The binder covers a patch of helix and adjoining loop on a bacterial HTH hxlR-type domain-containing protein, where phenylalanine, leucine and isoleucine side chains lie among arginines and lysines. Every structure here, and every effect on binding, comes from a computer prediction rather than a measurement.

Target sequence: MRRYANSTSFKRSNCAVACTLDLIGDKWTLLIIRDMFFGKTRYKEFQDSEEGIPTNILTNRLRKLESAGLVAKSPYQKNPVRYEYRLTEAGRSLGPILKSIINWAGEYIPGVRRPKASQTRTTG

Starting binder, 63 residues: MSKFEKFVAKLRREHPDVAAFVKAFLGDNAERTGRFTRRDVERFAGYLSPRARRIAMRVFRSL

Folding the sequences together gives this model.
């Protein structure tokens, strides 16, 4: 059974969609999650992403993701200490959701760049 | 195991987050068609961080 963190003090409803949006539904959080799926683990890597997330927002969102149990922080260096951020099992379970967003956007939004195997063309 | 399944299994030991994404994104087509080529990996690797890209390519070459 997956566990949703209860760190947010307010919940608009018990609707699954609403609960999900309250957790990851801002314009930045899924981009951070996307970057972790793409192998970024360090604060500067998230900060340097194409969308240009503001530093105060990045810090806040990483803390929120950790508190929600979707991301784990661990040190990779000691002097000075530096952290890496990785998805938890719960965070990695968002993979199909991210895939659906990317596929839908690639289908219906012109000019969207998306991961795709080059040899999926069909009609043999 | 298929070449794709071997790739995901090995990649998971090195980088679980990237492996989860590869499985979610490429799995349907790779398993259905049996096709998992260097070009598939290289195209996907273009979205990865430099460190993750190196890991993915090393793992692919070890198959």
């Amino acid at each position: 059974m997956r566990r949703y963190a209860n760190s947010t003090s307010f919940k608009r409803s018990n609707c699954a969609v609403a609960c999900t949006l309250d957790l990851i539904g801002d314009k930045w959080t899924l981009l951070i999650i996307r970057d972790m799926f793409f192998g970024k683990t360090r604060y500067k890597e998230f900060q340097d992403s194409e969308e240009g997330i503001p530093t105060n927002i990045l810090t806040n969102r990483l803390r929120k993701l950790e508190s929600a149990g979707l991301v784990a922080k661990s040190p990779y260096q000691k002097n000075p200490v530096r952290y890496e951020y990785r998805l938890t099992e719960a965070g990695r379970s968002l993979g199909p959701i991210l895939k659906s967003i990317i596929n839908w956007a690639g289908e219906y939004i012109p000019g969207v760049r998306r991961p795709k195997a080059s040899q999926t063309r069909t009609t043999g | 195991m298929s070449k794709f399944e071997k790739f995901v299994a090995k990649l998971r030991r090195e980088h679980p987050d990237v492996a989860a994404f590869v499985k979610a994104f490429l799995g349907d087509n790779a398993e259905r068609t049996g096709r998992f080529t260097r070009r598939d990996v290289e195209r996907f690797a273009g979205y990865l961080s430099p460190r993750a890209r190196r890991i993915a390519m090393r793992v692919f070459r070890s198959l």

Each candidate is built on the template, meaning the best design so far, and is compared with it.

Candidate 1 checks Arg39Phe with Arg43Ile in silico, and the prediction is a large downgrade. Both sit in the binder's third helix, where Arg39 has no lasting contact and Arg43 only brushes target Lys116, Ala117 and Ser118. With two charges traded for hydrophobic groups, the binder cannot be placed reliably on the target. Neither mutation can be blamed separately.

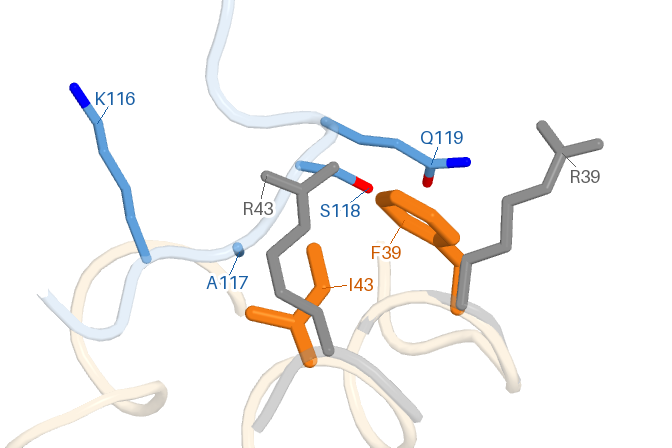
Arg39Phe and Arg43Ile, with old side chains in gray, new ones in orange, and target Lys116, Ala117, Ser118 and Gln119 in blue. The close-ups each come from a single predicted structure, whose polar contacts are dashed; the text follows the consensus of the predictions, so the two can differ.

With Asp17Trp and Arg51Glu, candidate 2 is predicted to grip the target far worse. Asp17, in the binder's second helix, hydrogen-bonds to the backbone of target Leu87 and forms a salt bridge with Arg92. Arg51, in the fourth helix, hydrogen-bonds to target Thr41 and pairs with Glu45. No dependable pose remains, plausibly because neither replacement can keep its salt bridge.

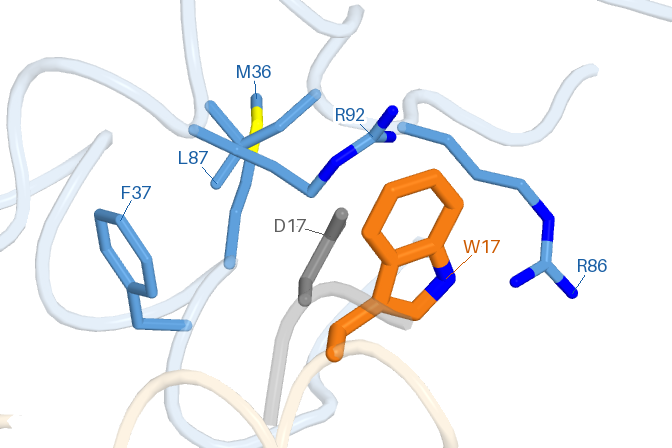
Asp17Trp beside target Arg86, Leu87 and Arg92.

Phe25Met leaves candidate 3 a much weaker binder in the prediction. From the second helix, Phe25 rests against target Lys99, Ile102 and Pro115. Methionine is also nonpolar, but its slimmer, flexible chain may not replace the ring's packing in this template, and its own placement is uncertain.

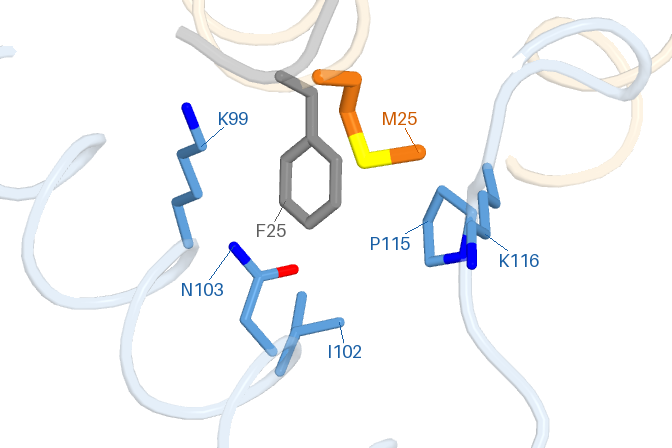
Phe25Met beside target Lys99, Ile102 and Pro115.

Candidate 4 checks Tyr47Phe, which computes as a large downgrade. Tyr47, in the third helix, lies against target Phe38, Arg114 and Pro115 and hydrogen-bonds to the Arg114 backbone. Removing just the hydroxyl leaves no trustworthy pose, suggesting that this polar tip helps seat the starting binder.

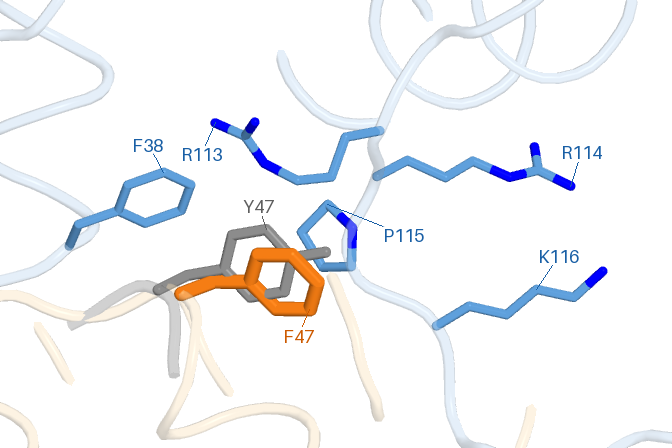
Tyr47Phe with target Phe38, Arg114 and Pro115.

With Thr37Gln, candidate 5 is expected to grip the target about the same. Neither residue makes a consistent target contact from this binder loop, so one polar side chain probably serves as well as the other. The template keeps threonine.

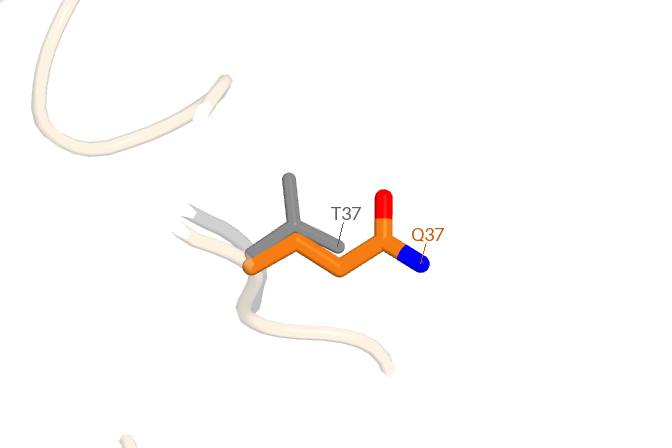
Thr37Gln, with no target residue near enough to draw.

Phe25Asp leaves candidate 6 a far weaker predicted binder. A short carboxylate replaces the ring that meets target Lys99, Ile102 and Pro115, and the complex becomes ill-defined. Any attraction to the lysine seems too little to repay the lost nonpolar packing.

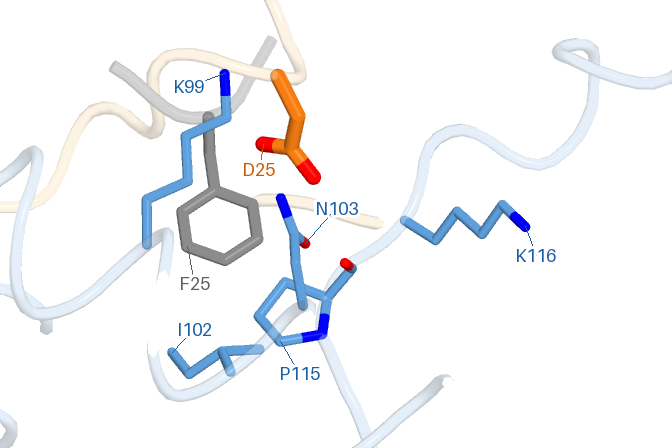
Phe25Asp beside target Lys99, Ile102 and Pro115.

Checked in silico as candidate 7, Leu48Met looks like a predicted downgrade. Leu48 leans on target Phe38 from the loop after the binder's third helix, while the methionine version has no reliable placement. Branched leucine may fit that ring better than a more mobile chain does.

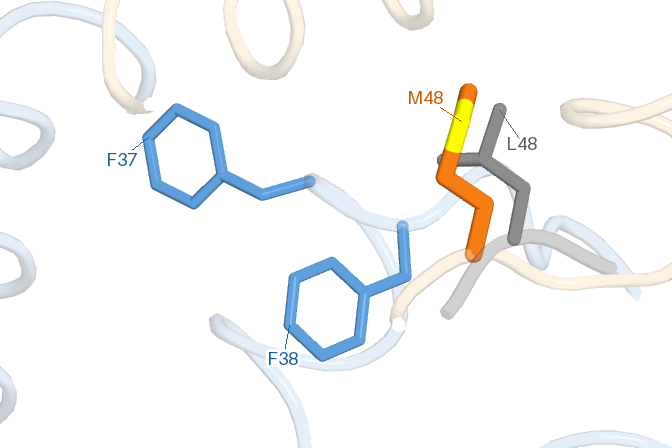
Leu48Met next to target Phe37 and Phe38.

With Ala52Glu, candidate 8 has a much poorer modelled grip. Ala52, in the fourth helix, just grazes target Phe38 and Gly39. The mutant does not settle into a clear pose, perhaps because a long, charged side chain finds neither room nor a partner there.

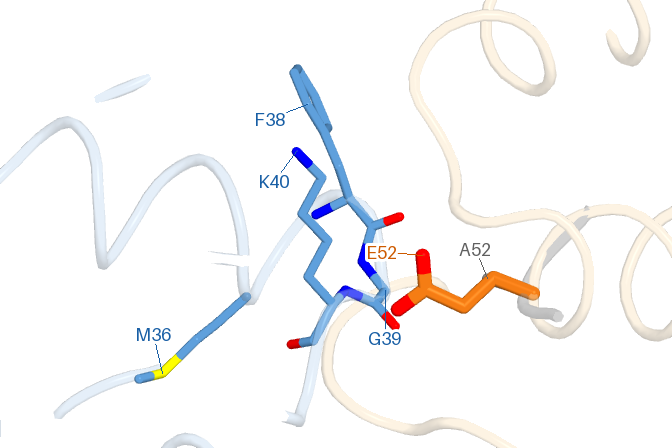
Ala52Glu near target Phe38, Gly39 and Lys40.

Phe21Tyr leaves candidate 9 a far weaker binder by prediction. Phe21 reaches from the second helix into the target's hydrophobic cluster of Phe37, Phe38, Leu98 and Ile102. Tyrosine gives no convincing complex. Its hydroxyl would probably have to shed water without gaining a hydrogen bond in return.

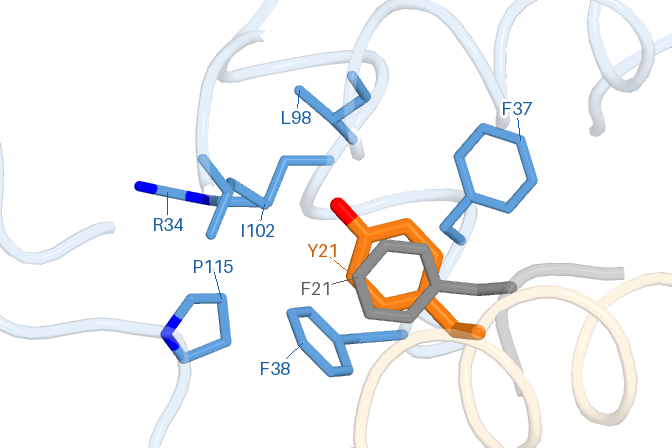
Phe21Tyr among target Phe37, Phe38, Leu98 and Ile102.

Candidate 10 checks Arg43Tyr, and the computed result is a large downgrade. Arg43 only skims target Lys116, Ala117 and Ser118, yet the tyrosine version cannot be positioned with confidence. Such light contacts do not explain the loss. The starting design is still the template.

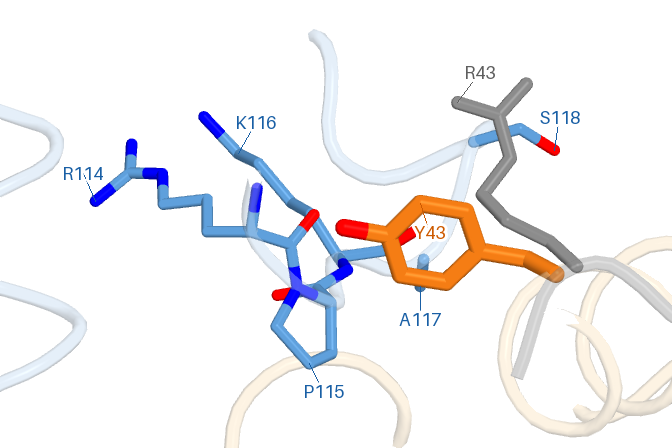
Arg43Tyr alongside target Arg114 through Ser118.

With Asp28Glu, candidate 11 is predicted to grip the target better. Both acids form a salt bridge from the second helix to target Lys99, and glutamate's extra methylene may allow a more comfortable geometry. The gain comes although binder Ala24 loses its backbone hydrogen bond to that lysine and binder Arg51 loses its salt bridge to target Glu45. This candidate becomes the template.

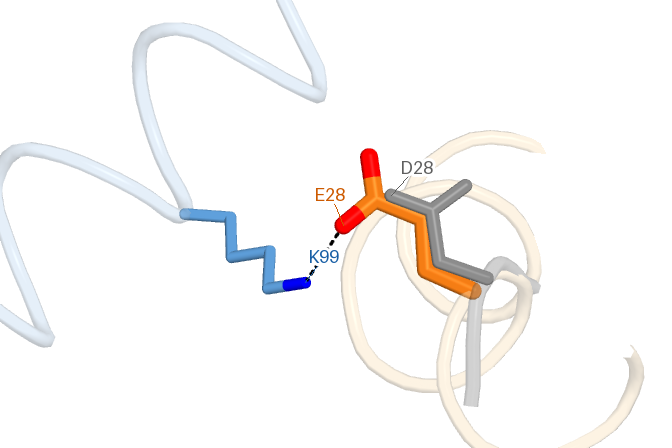
Asp28Glu with target Lys99.

Phe25Met, now made alongside Glu28, leaves candidate 12 a much weaker modelled binder. In this template Phe25 packs against target Lys99 alone, but methionine again leaves the binding mode unresolved. The ring apparently still supplies support that the thioether cannot.

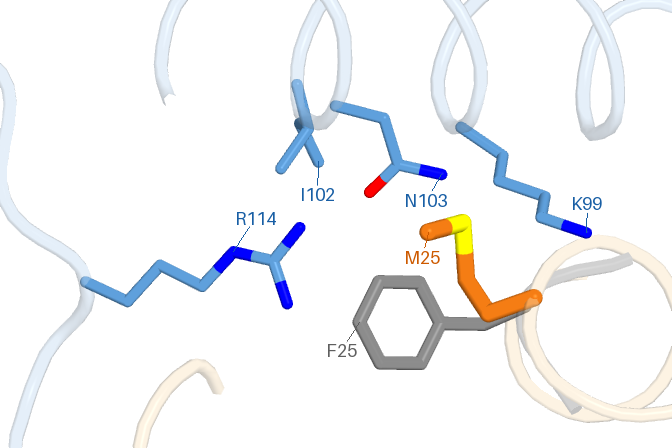
Phe25Met near target Lys99, Ile102, Asn103 and Arg114.

Candidate 13 checks Val22Ala with Met57Arg, and the prediction is a large upgrade. These positions, in the second and fourth helices, make no persistent target contact before or after. Elsewhere, binder Phe25 loses its packing against target Lys99. The contacts do not explain the gain. A shift in how the binder's helices settle is possible, but neither mutation can be credited alone. Both enter the template.

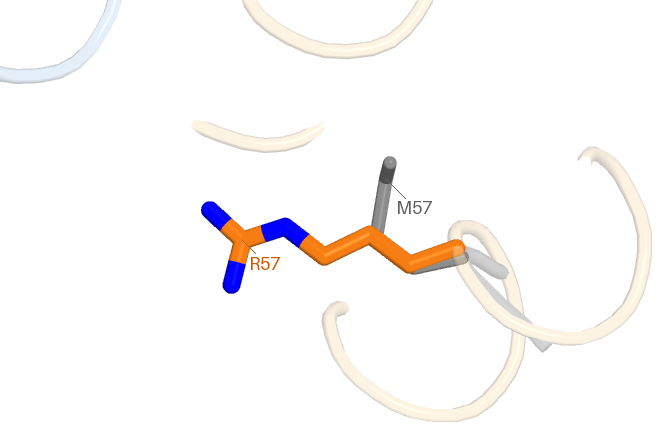
Met57Arg, with no target residue near enough to draw.

With Tyr47Leu, candidate 14 is expected to grip far worse. Tyr47 now sits against target Phe38, Ile102 and Pro115, without its earlier hydrogen bond. Leucine yields no dependable pose, probably lacking the reach and flat face needed to span these residues.

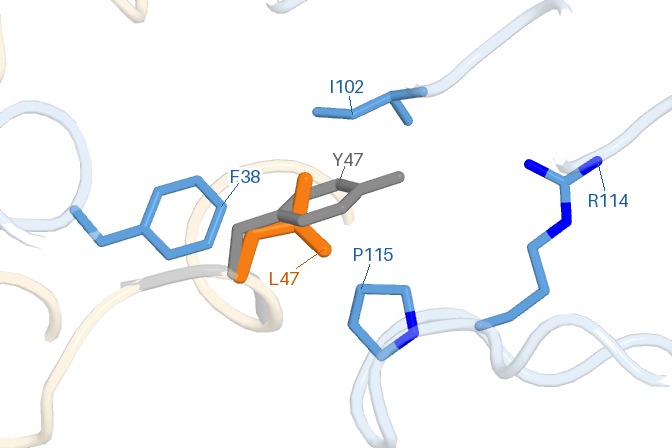
Tyr47Leu with target Phe38, Ile102 and Pro115.

Phe25Met, made on the template carrying Ala22, Glu28 and Arg57, leaves candidate 15 a stronger predicted binder. Here Phe25 has only glancing contact with target Lys99, Ile102 and Asn103, whereas methionine nestles against Lys99 and Ile102. A likely reading is that replacing the ring is costly while it is well seated, as in candidates 3 and 12, but a flexible chain can recover contact once the ring sits loosely. Met25 is carried forward.

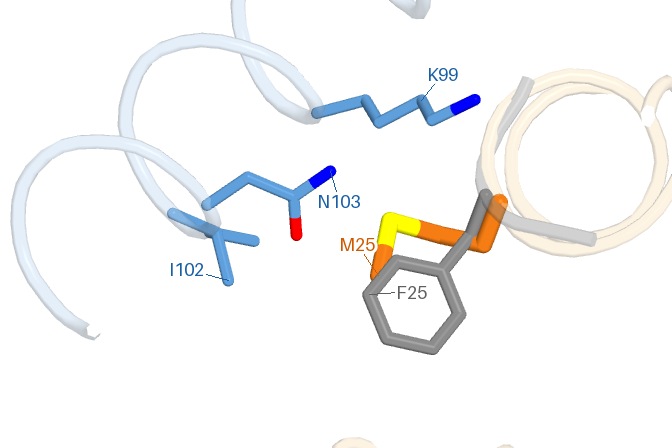
Phe25Met beside target Lys99, Ile102 and Asn103.

Checked together as candidate 16, Asp17Tyr and Phe21Tyr compute as a large downgrade. The first removes the charge that pairs with target Arg92, and the second brings a hydroxyl to the ring lying among target Phe37, Phe38, Leu98 and Ile102. No clear pose emerges. Candidate 9 suggests that Phe21Tyr could suffice for the loss, so the share of Asp17Tyr is unknown.

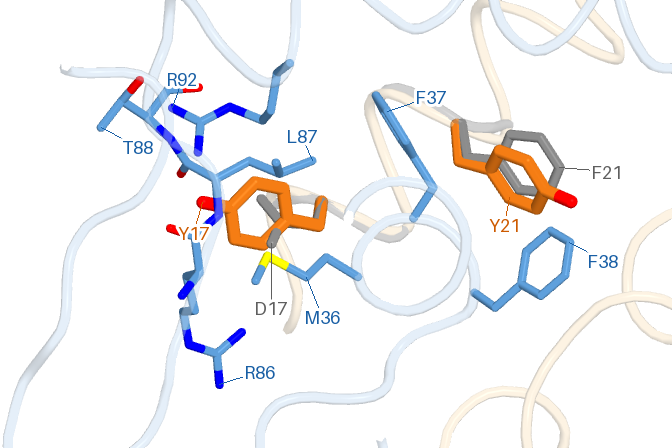
Asp17Tyr and Phe21Tyr with target Phe37, Phe38, Leu87 and Arg92.

With Ala20Leu, candidate 17 has a far worse predicted grip. Ala20, in the second helix, tucks against target Arg92. The leucine version cannot be placed reliably, possibly because its bulk crowds the arginine that binder Pro16 and Asp17 also touch.

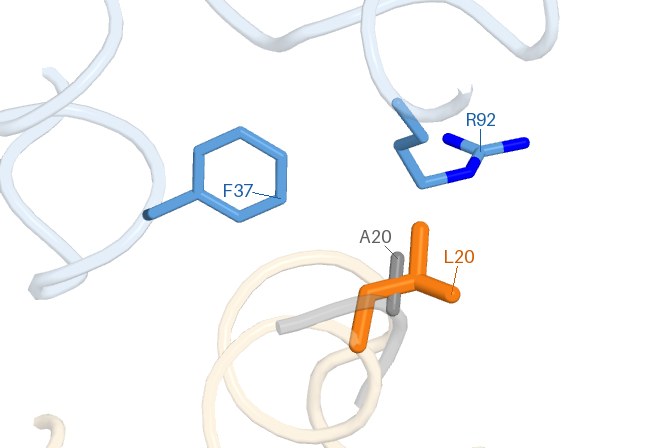
Ala20Leu next to target Phe37 and Arg92.

The best design of the series is candidate 15, carrying Val22Ala, Phe25Met, Asp28Glu and Met57Arg. It is predicted to bind far better than the start, and its interface is modelled with confidence.

Final sequence: MSKFEKFVAKLRREHPDVAAFAKAMLGENAERTGRFTRRDVERFAGYLSPRARRIARRVFRSL

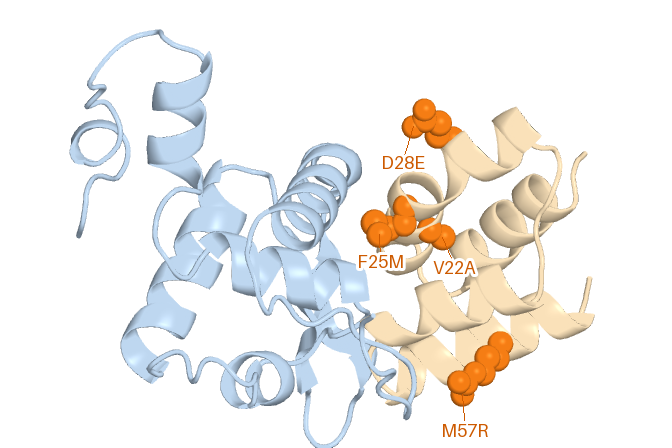
The final complex, with the target in pale blue, the binder in pale orange, and side chains that differ from the start as orange spheres.

Against this target, the predictions favor a nonpolar center flanked by acids. Binder position 21 is best served by phenylalanine, set among target Phe37, Phe38, Leu98 and Ile102. Binder Tyr47 and Leu48 gather around target Phe38, while binder Ser49 and His15 hydrogen-bond to the target backbone at Phe38 and Gly39, respectively. On the flanks, binder Glu28 is preferred over aspartate for pairing with target Lys99, and binder Asp17 pairs with target Arg92, although Asp17 is never mutated alone.

Binder position 25 favors a nonpolar side chain, with methionine ahead of phenylalanine only once Ala22 and Arg57 are present, so residues without target contacts matter too. The predictions favor keeping alanine at binder positions 20 and 52 and arginine at 43. They argue against a hydroxyl at 21, an acid at 25, methionine at 48, and trading Tyr47 for phenylalanine or leucine.